The target is a DUF2459 domain-containing protein from unclassified Porticoccaceae: MSDSQLYFCRDGIHTHLVIPSAALLRVLPELDEQLRGTQWARIGWGDYLYYGSAQQSLMLGLRALLLPTRATIAVLGISDINQYRSSYATGRTYSINANLGVIDAVVAFISRHFKVDKYHQLIKVRARDSGETFFQSRGIYMCINTCNNWTSRGLKIAGLRCLPRLNFLPSQVERSVRRNGYLPLPLLLPEPQQQSN

The starting binder is a nanobody (VHH) of 121 residues: QVQLVESGGGLVQAGGSLRLSCAASGFTLEVLIMAWYRQAPGKEREWVAAIISHLRRIRYADSVKGRFTISRDNAKNTVYLQMNSLKPEDTAVYYCNVILFLSDGTVGPYWGQGTQVTVSA

This is the structural model for those sequences.
């Protein structure tokens, strides 16, 4: 089996899984609109009202933590992981080794969370100007089941030793990744092919 | 203990047909994906076809679409790959892959040992 990789990203209060676009498109071809021409798919899970809204307010954030709410799953296509990770000042990106079978297991986990309509199509909620698109998700978002718990479950499926039920905060997920022997990719990597004159 | 056993491979002339079987045993868990992959000599393993049970979808690689048909028999816990109009470039070892959702919340890939398919001109 050929070796491959996925990424874990932390940016502020959010954690994400990053997987090969081709692997996700094999299972969810309707994501072609979001992923065409990209190498990677960044996937996140969060509250329907707060995470999927165009306006993220303090009240929506507090509601998401205190009351059970519906969930969304977010998809963002990434053409170049190094360009993507250089665009955020405080974020950290970890490269996680994964073989083909492990990648497909993570894809199965991710795809299981999408709700489908009566025609078996994904249910789009909205898109942000960035191109990040939100879909209806299975599951209930609340203080004991956050985006970080979800991301930790994906990392456990990827083979990391994690305790998803205890990973409520992004720092807890990141600590688990580091305890598995991973270090963040250097923040200041040069882009040797990308310099314009 | 999960076990996958592929069968049905062999030598066939171009234009011919074969039916591969993958018998799965040793589990009582939810099957999320049942898939076929293939690996030609000196090449990386590539995806061929899949049944995505939780989405009720069947997917094929472009290179086999219209010629291959994946199916399953739930009573026998077996997945099949009917390969028609075979071409020499279909020569490969074919692997069964099953993605299972386990009761402890983990999701594990399981692979068979592979079965050789050889298509002569």
């Amino acid at each position: 089996m050929s070796d491959s990789q996925l990424y874990f990203c932390r940016d502020g209060i959010h954690t994400h899984l990053v997987i090969p676009s081709a692997a996700l498109l094999r299972v969810l071809p309707e994501l072609d609109e979001q992923l065409r021409g990209t190498q990677w798919a960044r996937i996140g899970w969060g509250d329907y009202l707060y995470y999927g809204s165009a306006q993220q307010s303090l009240m929506l954030g507090l509601r998401a933590l205190l009351l059970p709410t519906r969930a969304t799953i977010a998809v963002l296509g990434i053409s170049d992981i190094n360009q993507y990770r250089s665009s955020y000042a405080t974020g950290r990106t970890y490269s996680i080794n994964a073989n083909l079978g492990v990648i497909d297991a993570v894809v199965a986990f991710i795809s299981r969370h999408f709700k489908v309509d009566k025609y078996h199509q994904l249910i789009k909620v909205r898109a942000r100007d960035s191109g990040e698109t939100f879909f209806q998700s299975r599951g209930i978002y609340m203080c004991i089941n956050t985006c970080n718990n979800w991301t930790s479950r994906g990392l456990k499926i990827a083979g990391l030793r994690c305790l998803p039920r205890l990973n409520f905060l992004p720092s807890q997920v990141e600590r688990s990744v580091r305890r598995n022997g991973y270090l963040p990719l250097p923040l200041l990597l040069p882009e040797p092919q990308q310099q314009s004159n | 203990q999960v076990q996958l056993v592929e069968s049905g491979g062999g030598l066939v002339q171009a234009g011919g047909s074969l039916r591969l079987s993958c018998a799965a045993s040793g589990f009582t868990l939810e099957v999320l994906i049942m898939a076929w992959y293939r690996q030609a000599p000196g090449k990386e393993r590539e995806w061929v076809a899949a049944i995505i049970s939780h989405l009720r979808r069947i997917r094929y690689a472009d290179s086999v679409k219209g010629r291959f048909t994946i199916s399953r028999d739930n009573a026998k816990n077996t997945v099949y790959l009917q390969m028609n109009s075979l071409k020499p470039e279909d020569t490969a070892v074919y692997y069964c892959n099953v993605i299972l959702f386990l009761s402890d919340g983990t999701v594990g890939p399981y692979w068979g040992q592979g079965t050789q398919v050889t298509v002569s001109a």

The site is largely helical, spanning target residues 25 to 30 and 100 to 113, with neighboring loops and the helix carrying Ile157. The binder's CDR2 loop meets the first stretch, while CDR1 and CDR3 lie along the second. Numbering is sequential along each chain and follows no antibody scheme. Every structure and binding effect described here is predicted by computation, not measured. Each variant is compared with the parent sequence, the best design up to that point.

The first variant changes binder leucine 32 to proline in CDR1 and arginine 57 to glycine in CDR2, and predicted affinity falls sharply. Leu32 rests against target Ala108 and Arg112. Arg57 forms a salt bridge with target Glu30 and hydrogen bonds to the backbone of target Val27 and His120. Neither replacement keeps a lasting contact, and the binder shifts. New bonds from the CDR3 backbone to target Arg112 evidently do not compensate.

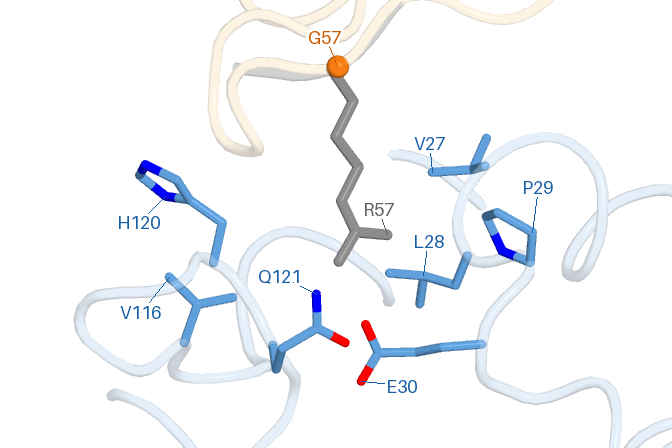
Arginine 57 to glycine near target Val27, Glu30 and His120, with the old side chain gray, the new residue orange and the target blue. Throughout, dashed lines are the polar contacts of just the one model drawn; the text goes by what most predictions agree on, which may be fewer bonds.

Changing binder leucine 55 to histidine and arginine 57 to histidine is predicted to weaken binding greatly. In the parent sequence, Leu55 makes a nonpolar contact with target Leu28. The variant cannot be placed reliably, so its contacts are unknown. Histidine is more polar than leucine, and shorter and less often charged than arginine, so either change could be responsible.

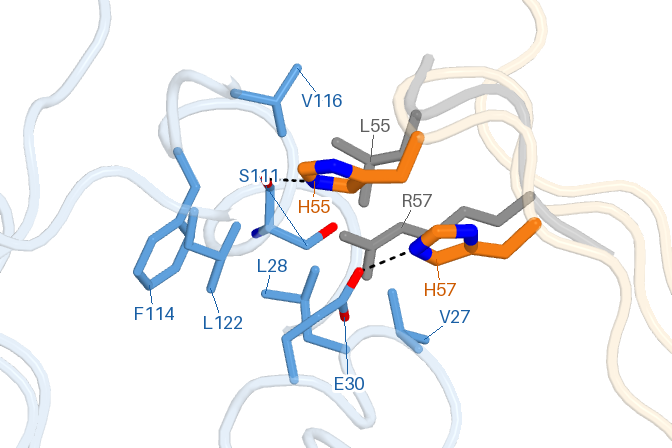
Leucine 55 and arginine 57 to histidine, near target Val27, Leu28 and Glu30.

With binder glutamate 30 to serine and arginine 59 to lysine, computed binding goes down steeply. Serine gives up the CDR1 salt bridge to target Arg112. In CDR2, Arg59 hydrogen-bonds to the backbone of target Arg26 and lies against target Pro29, whereas lysine only grazes them. Positive charge alone seems insufficient to hold these contacts.

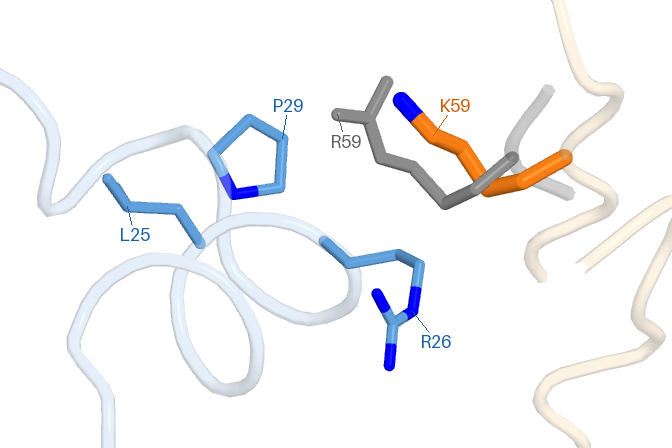
Arginine 59 to lysine, beside target Leu25, Arg26 and Pro29.

A variant combining binder arginine 57 to lysine with threonine 106 to serine is predicted to bind more weakly. Lysine keeps the salt bridge to target Glu30 but loses the backbone hydrogen bonds, which probably need arginine's broad guanidinium group. In CDR3, serine loses only a marginal contact with target Lys156.

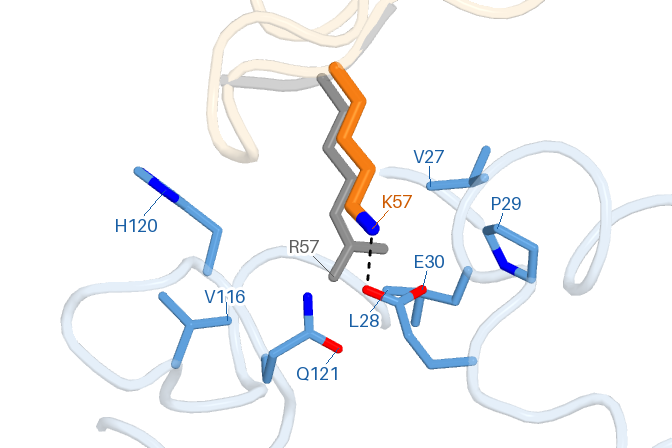
Arginine 57 to lysine, with target Val27, Glu30 and His120.

Changing binder glutamate 30 to aspartate leaves predicted affinity about the same, and the parent sequence is retained. The shorter acid no longer reaches target Arg112, while binder Arg45 gains a contact with target Leu100. This salt bridge appears to contribute little, which points to Lys59 as the likelier cause of the earlier loss alongside Ser30.

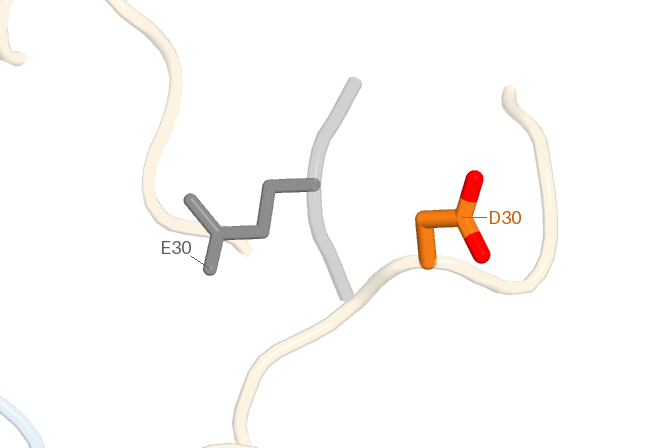
Glutamate 30 to aspartate, with the old binder overlaid on the new pose and no target residue close enough to draw.

Together, binder arginine 57 to methionine and phenylalanine 101 to glutamate are predicted to destabilize the complex severely. No dependable binding geometry emerges. Methionine is long but cannot supply arginine's charge or hydrogen-bond donors. The CDR3 change also removes a ring that lies against target Arg112, and the effects cannot be separated.

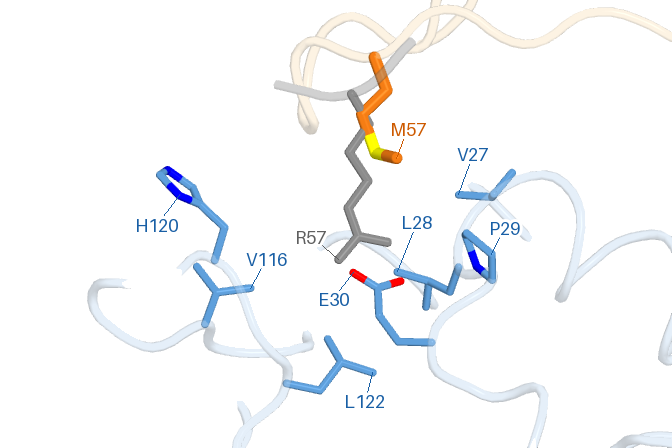
Arginine 57 to methionine, near target Val27, Glu30 and His120.

On its own, binder arginine 57 to tyrosine makes predicted affinity fall sharply. The binder's placement is again uncertain. A rigid, neutral ring is probably a poor match for a site offering a carboxylate and backbone carbonyls.

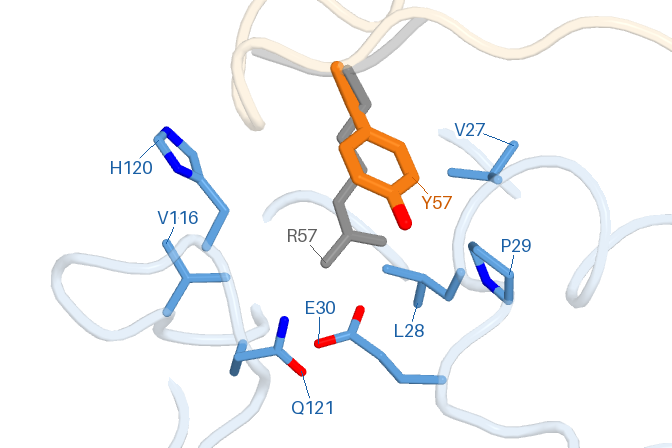
Arginine 57 to tyrosine, beside target Val27, Glu30 and His120.

Binder arginine 57 to glycine, now alone, is predicted to weaken binding. The salt bridge and backbone hydrogen bonds vanish with the side chain, supporting their importance. The loss is smaller than in the first variant, suggesting that proline at binder position 32 carries its own cost.

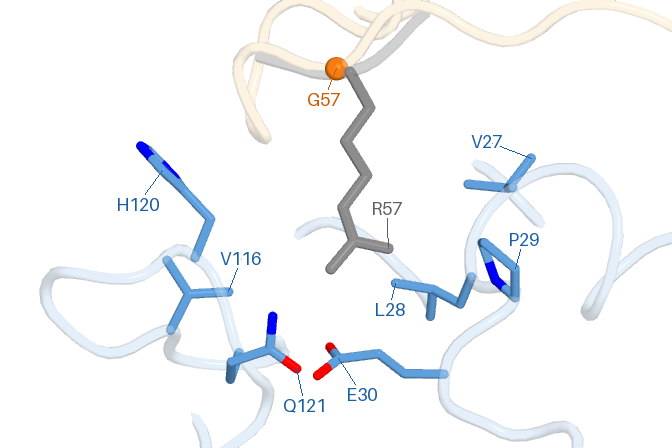
Arginine 57 to glycine, with target Val27, Glu30 and His120.

When binder isoleucine 99 to threonine accompanies glycine 105 to alanine, both in CDR3, computed binding goes far down. Ile99 sits against target Asp104 and Ala105; the smaller, polar threonine meets target Ala108 instead. The new alanine finds no stable partner, and CDR1 loses contacts with target Ala108 and Arg112. Poorer nonpolar coverage of the helix is one possible cause, and a less flexible loop is another.

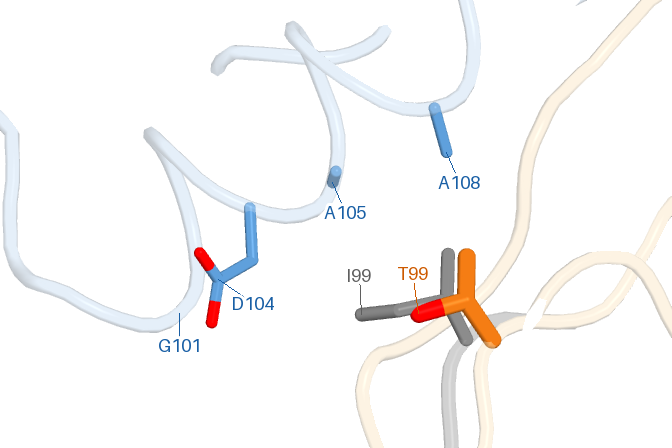
Isoleucine 99 to threonine, near target Asp104, Ala105 and Ala108.

The variant with binder arginine 59 to isoleucine and glycine 105 to tyrosine is predicted to bind more weakly. Isoleucine touches target Arg26, but its side chain cannot form the hydrogen bond, and the contact with target Pro29 disappears. Tyr105 reaches target Ile157, and binder Thr106 engages the helix as Val107 withdraws. The rearranged CDR3 apparently does not offset these losses.

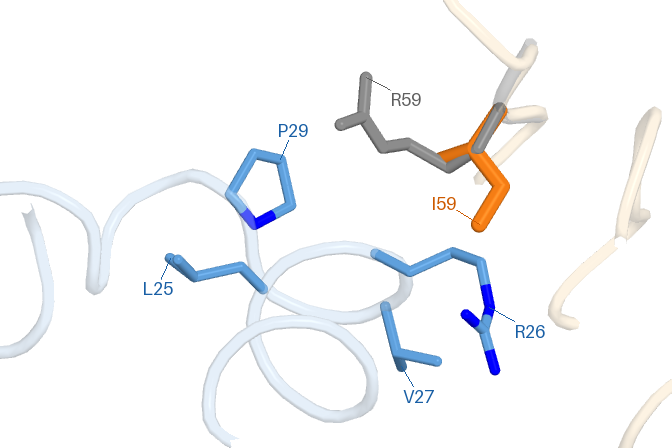
Arginine 59 to isoleucine, beside target Arg26, Val27 and Pro29.

The single change of binder arginine 59 to tyrosine is predicted to destabilize the complex greatly. Without a reliable bound structure, the explanation is tentative: the ring probably cannot reproduce arginine's flexible reach to the backbone of target Arg26.

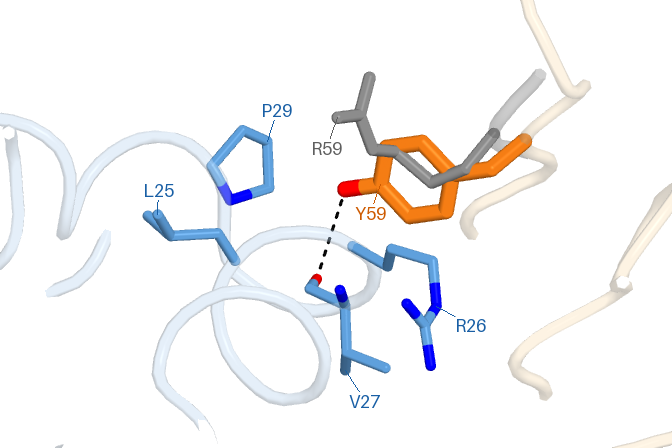
Arginine 59 to tyrosine, with target Arg26, Val27 and Pro29.

With binder arginine 57 to tryptophan and glycine 105 to arginine, predicted affinity falls steeply. The binder has no well-defined position on the target. Tryptophan is bulky and cannot form a salt bridge with target Glu30, consistent with the tyrosine result at position 57, although the CDR3 change may also contribute.

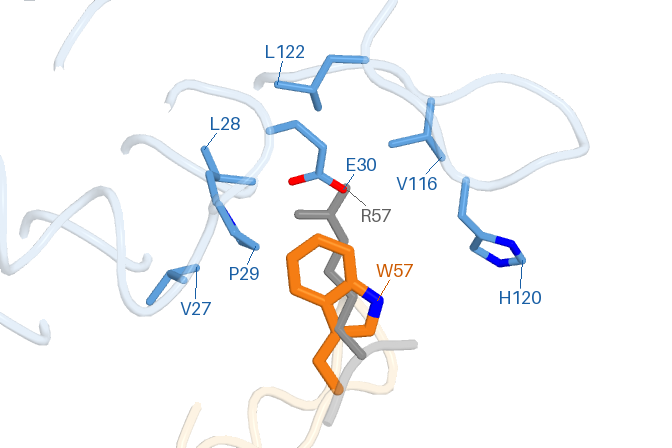
Arginine 57 to tryptophan, near target Val27, Glu30 and His120.

Binder valine 107 to glycine leaves computed binding essentially unchanged, so the starting design remains the parent sequence. Valine's contacts with target Ala105 and Ile157 disappear, as do some CDR1 contacts. Meanwhile, binder Phe101 reaches target Ala108 and Phe109, and binder Glu44 hydrogen-bonds to target Ser2. Gains and losses plausibly cancel.

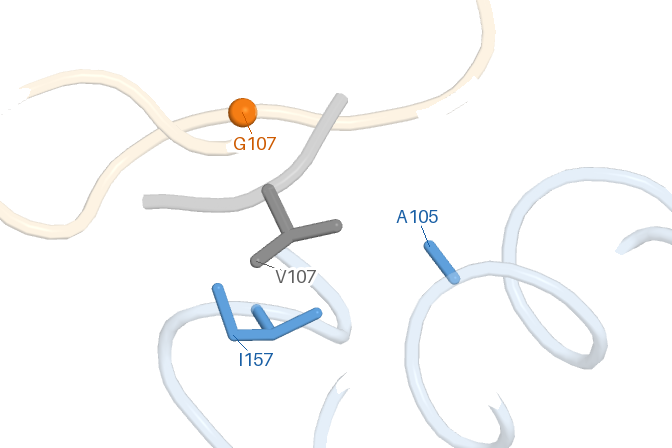
Valine 107 to glycine, beside target Ala105 and Ile157.

Changing binder phenylalanine 101 to glycine is predicted to strengthen binding, and this variant becomes the parent sequence. Position 101 nearly loses touch with target Arg112, but the backbone of binder Gly105 now hydrogen-bonds to that residue, and binder Thr106 settles against target Ala108 and Phe109. Glycine may let CDR3 fit the helix differently, outweighing the lost CDR1 salt bridge and the contacts given up by binder Leu32 and Val107.

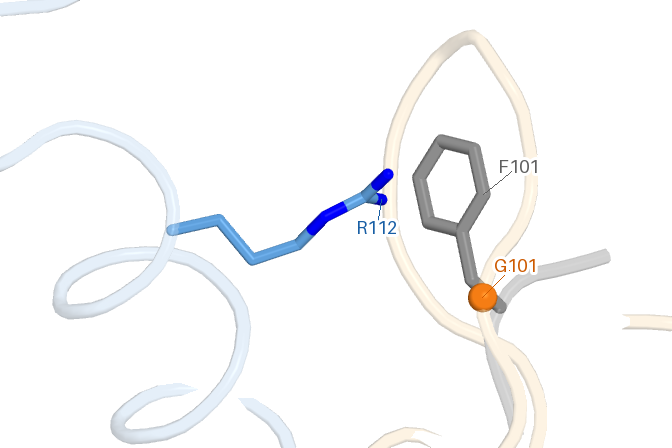
Phenylalanine 101 to glycine, next to target Arg112.

On this background, binder isoleucine 52 to tryptophan with aspartate 104 to glutamine is predicted to weaken binding greatly. Tryptophan keeps the CDR2 contact with target Val27. In CDR3, glutamine exchanges a faint contact with target Arg153 for a hydrogen bond to target His113. These contacts do not explain the loss; crowding by tryptophan and removal of a negative charge near basic target residues are both possible.

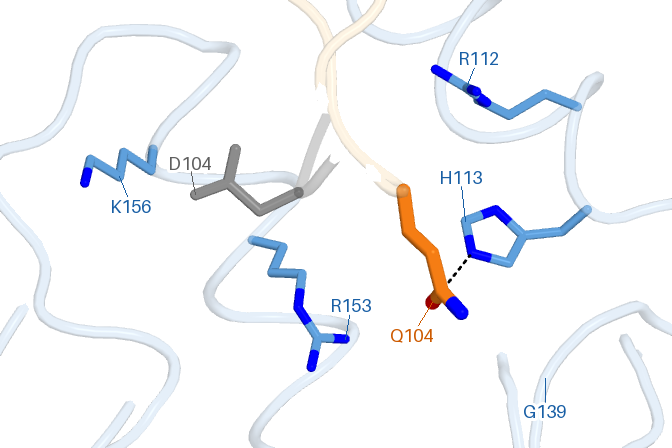
Binder aspartate 104 to glutamine, near target His113, Arg153 and Lys156.

With binder valine 107 to alanine and proline 109 to leucine, predicted affinity rises, and both CDR3 changes are carried forward. Val107 has no persistent contact in the parent sequence, whereas alanine meets target Ile157. Leucine, like proline, covers target Gly101 and Val102, a patch suited to a nonpolar side chain. Binder Asp104 gains a salt bridge to target Lys156, and the CDR1 contacts return, while the recently gained contacts of binder Gly105 and Thr106 disappear. The benefit may come from reseating the loop, and neither change can be credited alone.

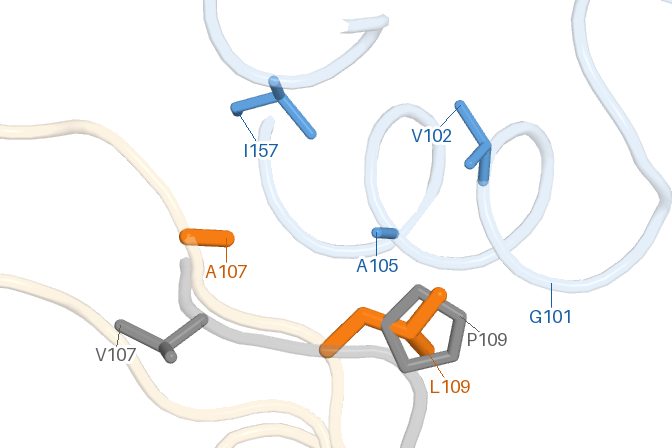
Proline 109 to leucine and valine 107 to alanine, with target Gly101, Val102, Ala105 and Ile157.

Binder isoleucine 33 to asparagine with glycine 101 to tyrosine is predicted to stabilize the complex, and both changes are kept. In CDR1, asparagine largely releases target Ala108. Tyrosine lies against target Arg112, where an aromatic ring can interact favorably with the positive charge. Binder His54 gains a contact with target Arg138 and binder Leu109 with target Ala105, while binder Ile99 leaves target Asp104. Since removing phenylalanine here is also predicted to help, a ring alone is no explanation; the hydroxyl, the altered CDR3 or Asn33 may matter.

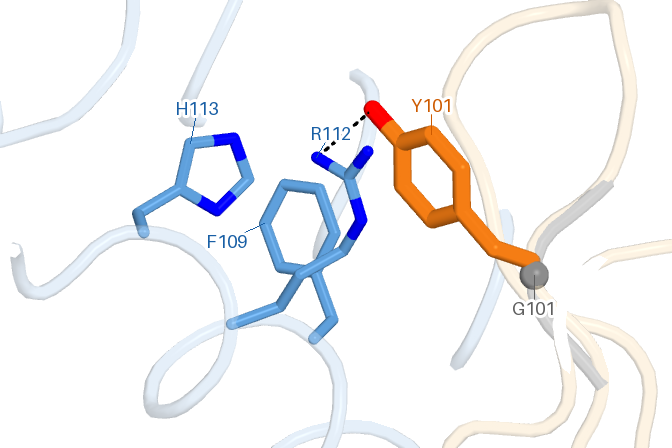
Binder glycine 101 to tyrosine, beside target Phe109, Arg112 and His113.

This last variant is the best overall and is predicted to bind much more tightly than the starting design, with a confidently modelled interface. It differs from the start by Asn33, Tyr101, Ala107 and Leu109: QVQLVESGGGLVQAGGSLRLSCAASGFTLEVLNMAWYRQAPGKEREWVAAIISHLRRIRYADSVKGRFTISRDNAKNTVYLQMNSLKPEDTAVYYCNVILYLSDGTAGLYWGQGTQVTVSA

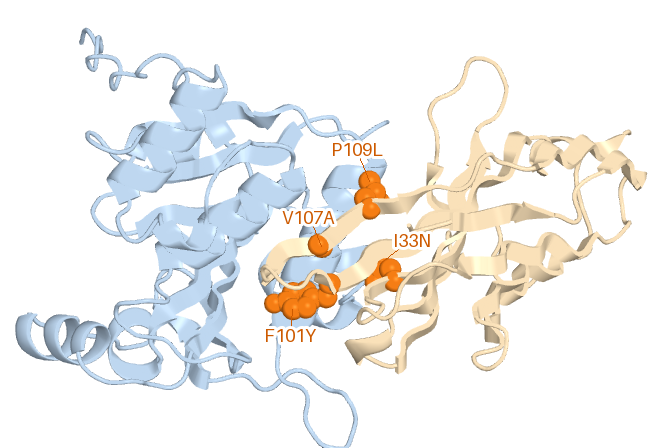
The final complex, with the target pale blue, the binder pale orange and side chains that differ from the start as orange spheres.

Against this target, the predictions most consistently favor arginine at binder positions 57 and 59. Both donate hydrogen bonds to the target backbone, and Arg57 also pairs with target Glu30. Every variant replacing either, even with lysine, is predicted to bind more weakly, and those with aromatic replacements much more weakly. The predictions also favor keeping aliphatic side chains at binder positions 32, 52, 55 and 99, facing target Val27, Leu28, Ala105 and Ala108, although that evidence comes from paired changes.

CDR3 allows more variation. The favored combination sets binder Tyr101 against target Arg112, binder Asp104 beside target Lys156, a small Ala107 at target Ile157, and a nonpolar Leu109 over target Gly101, Val102 and Ala105. The salt bridge from binder Glu30 appears dispensable. Overall, the predictions favor adjusting CDR3 as a unit while preserving CDR2, and, with less certainty, avoiding proline at binder position 32, extra bulk at 52 and polar side chains at 55 and 99.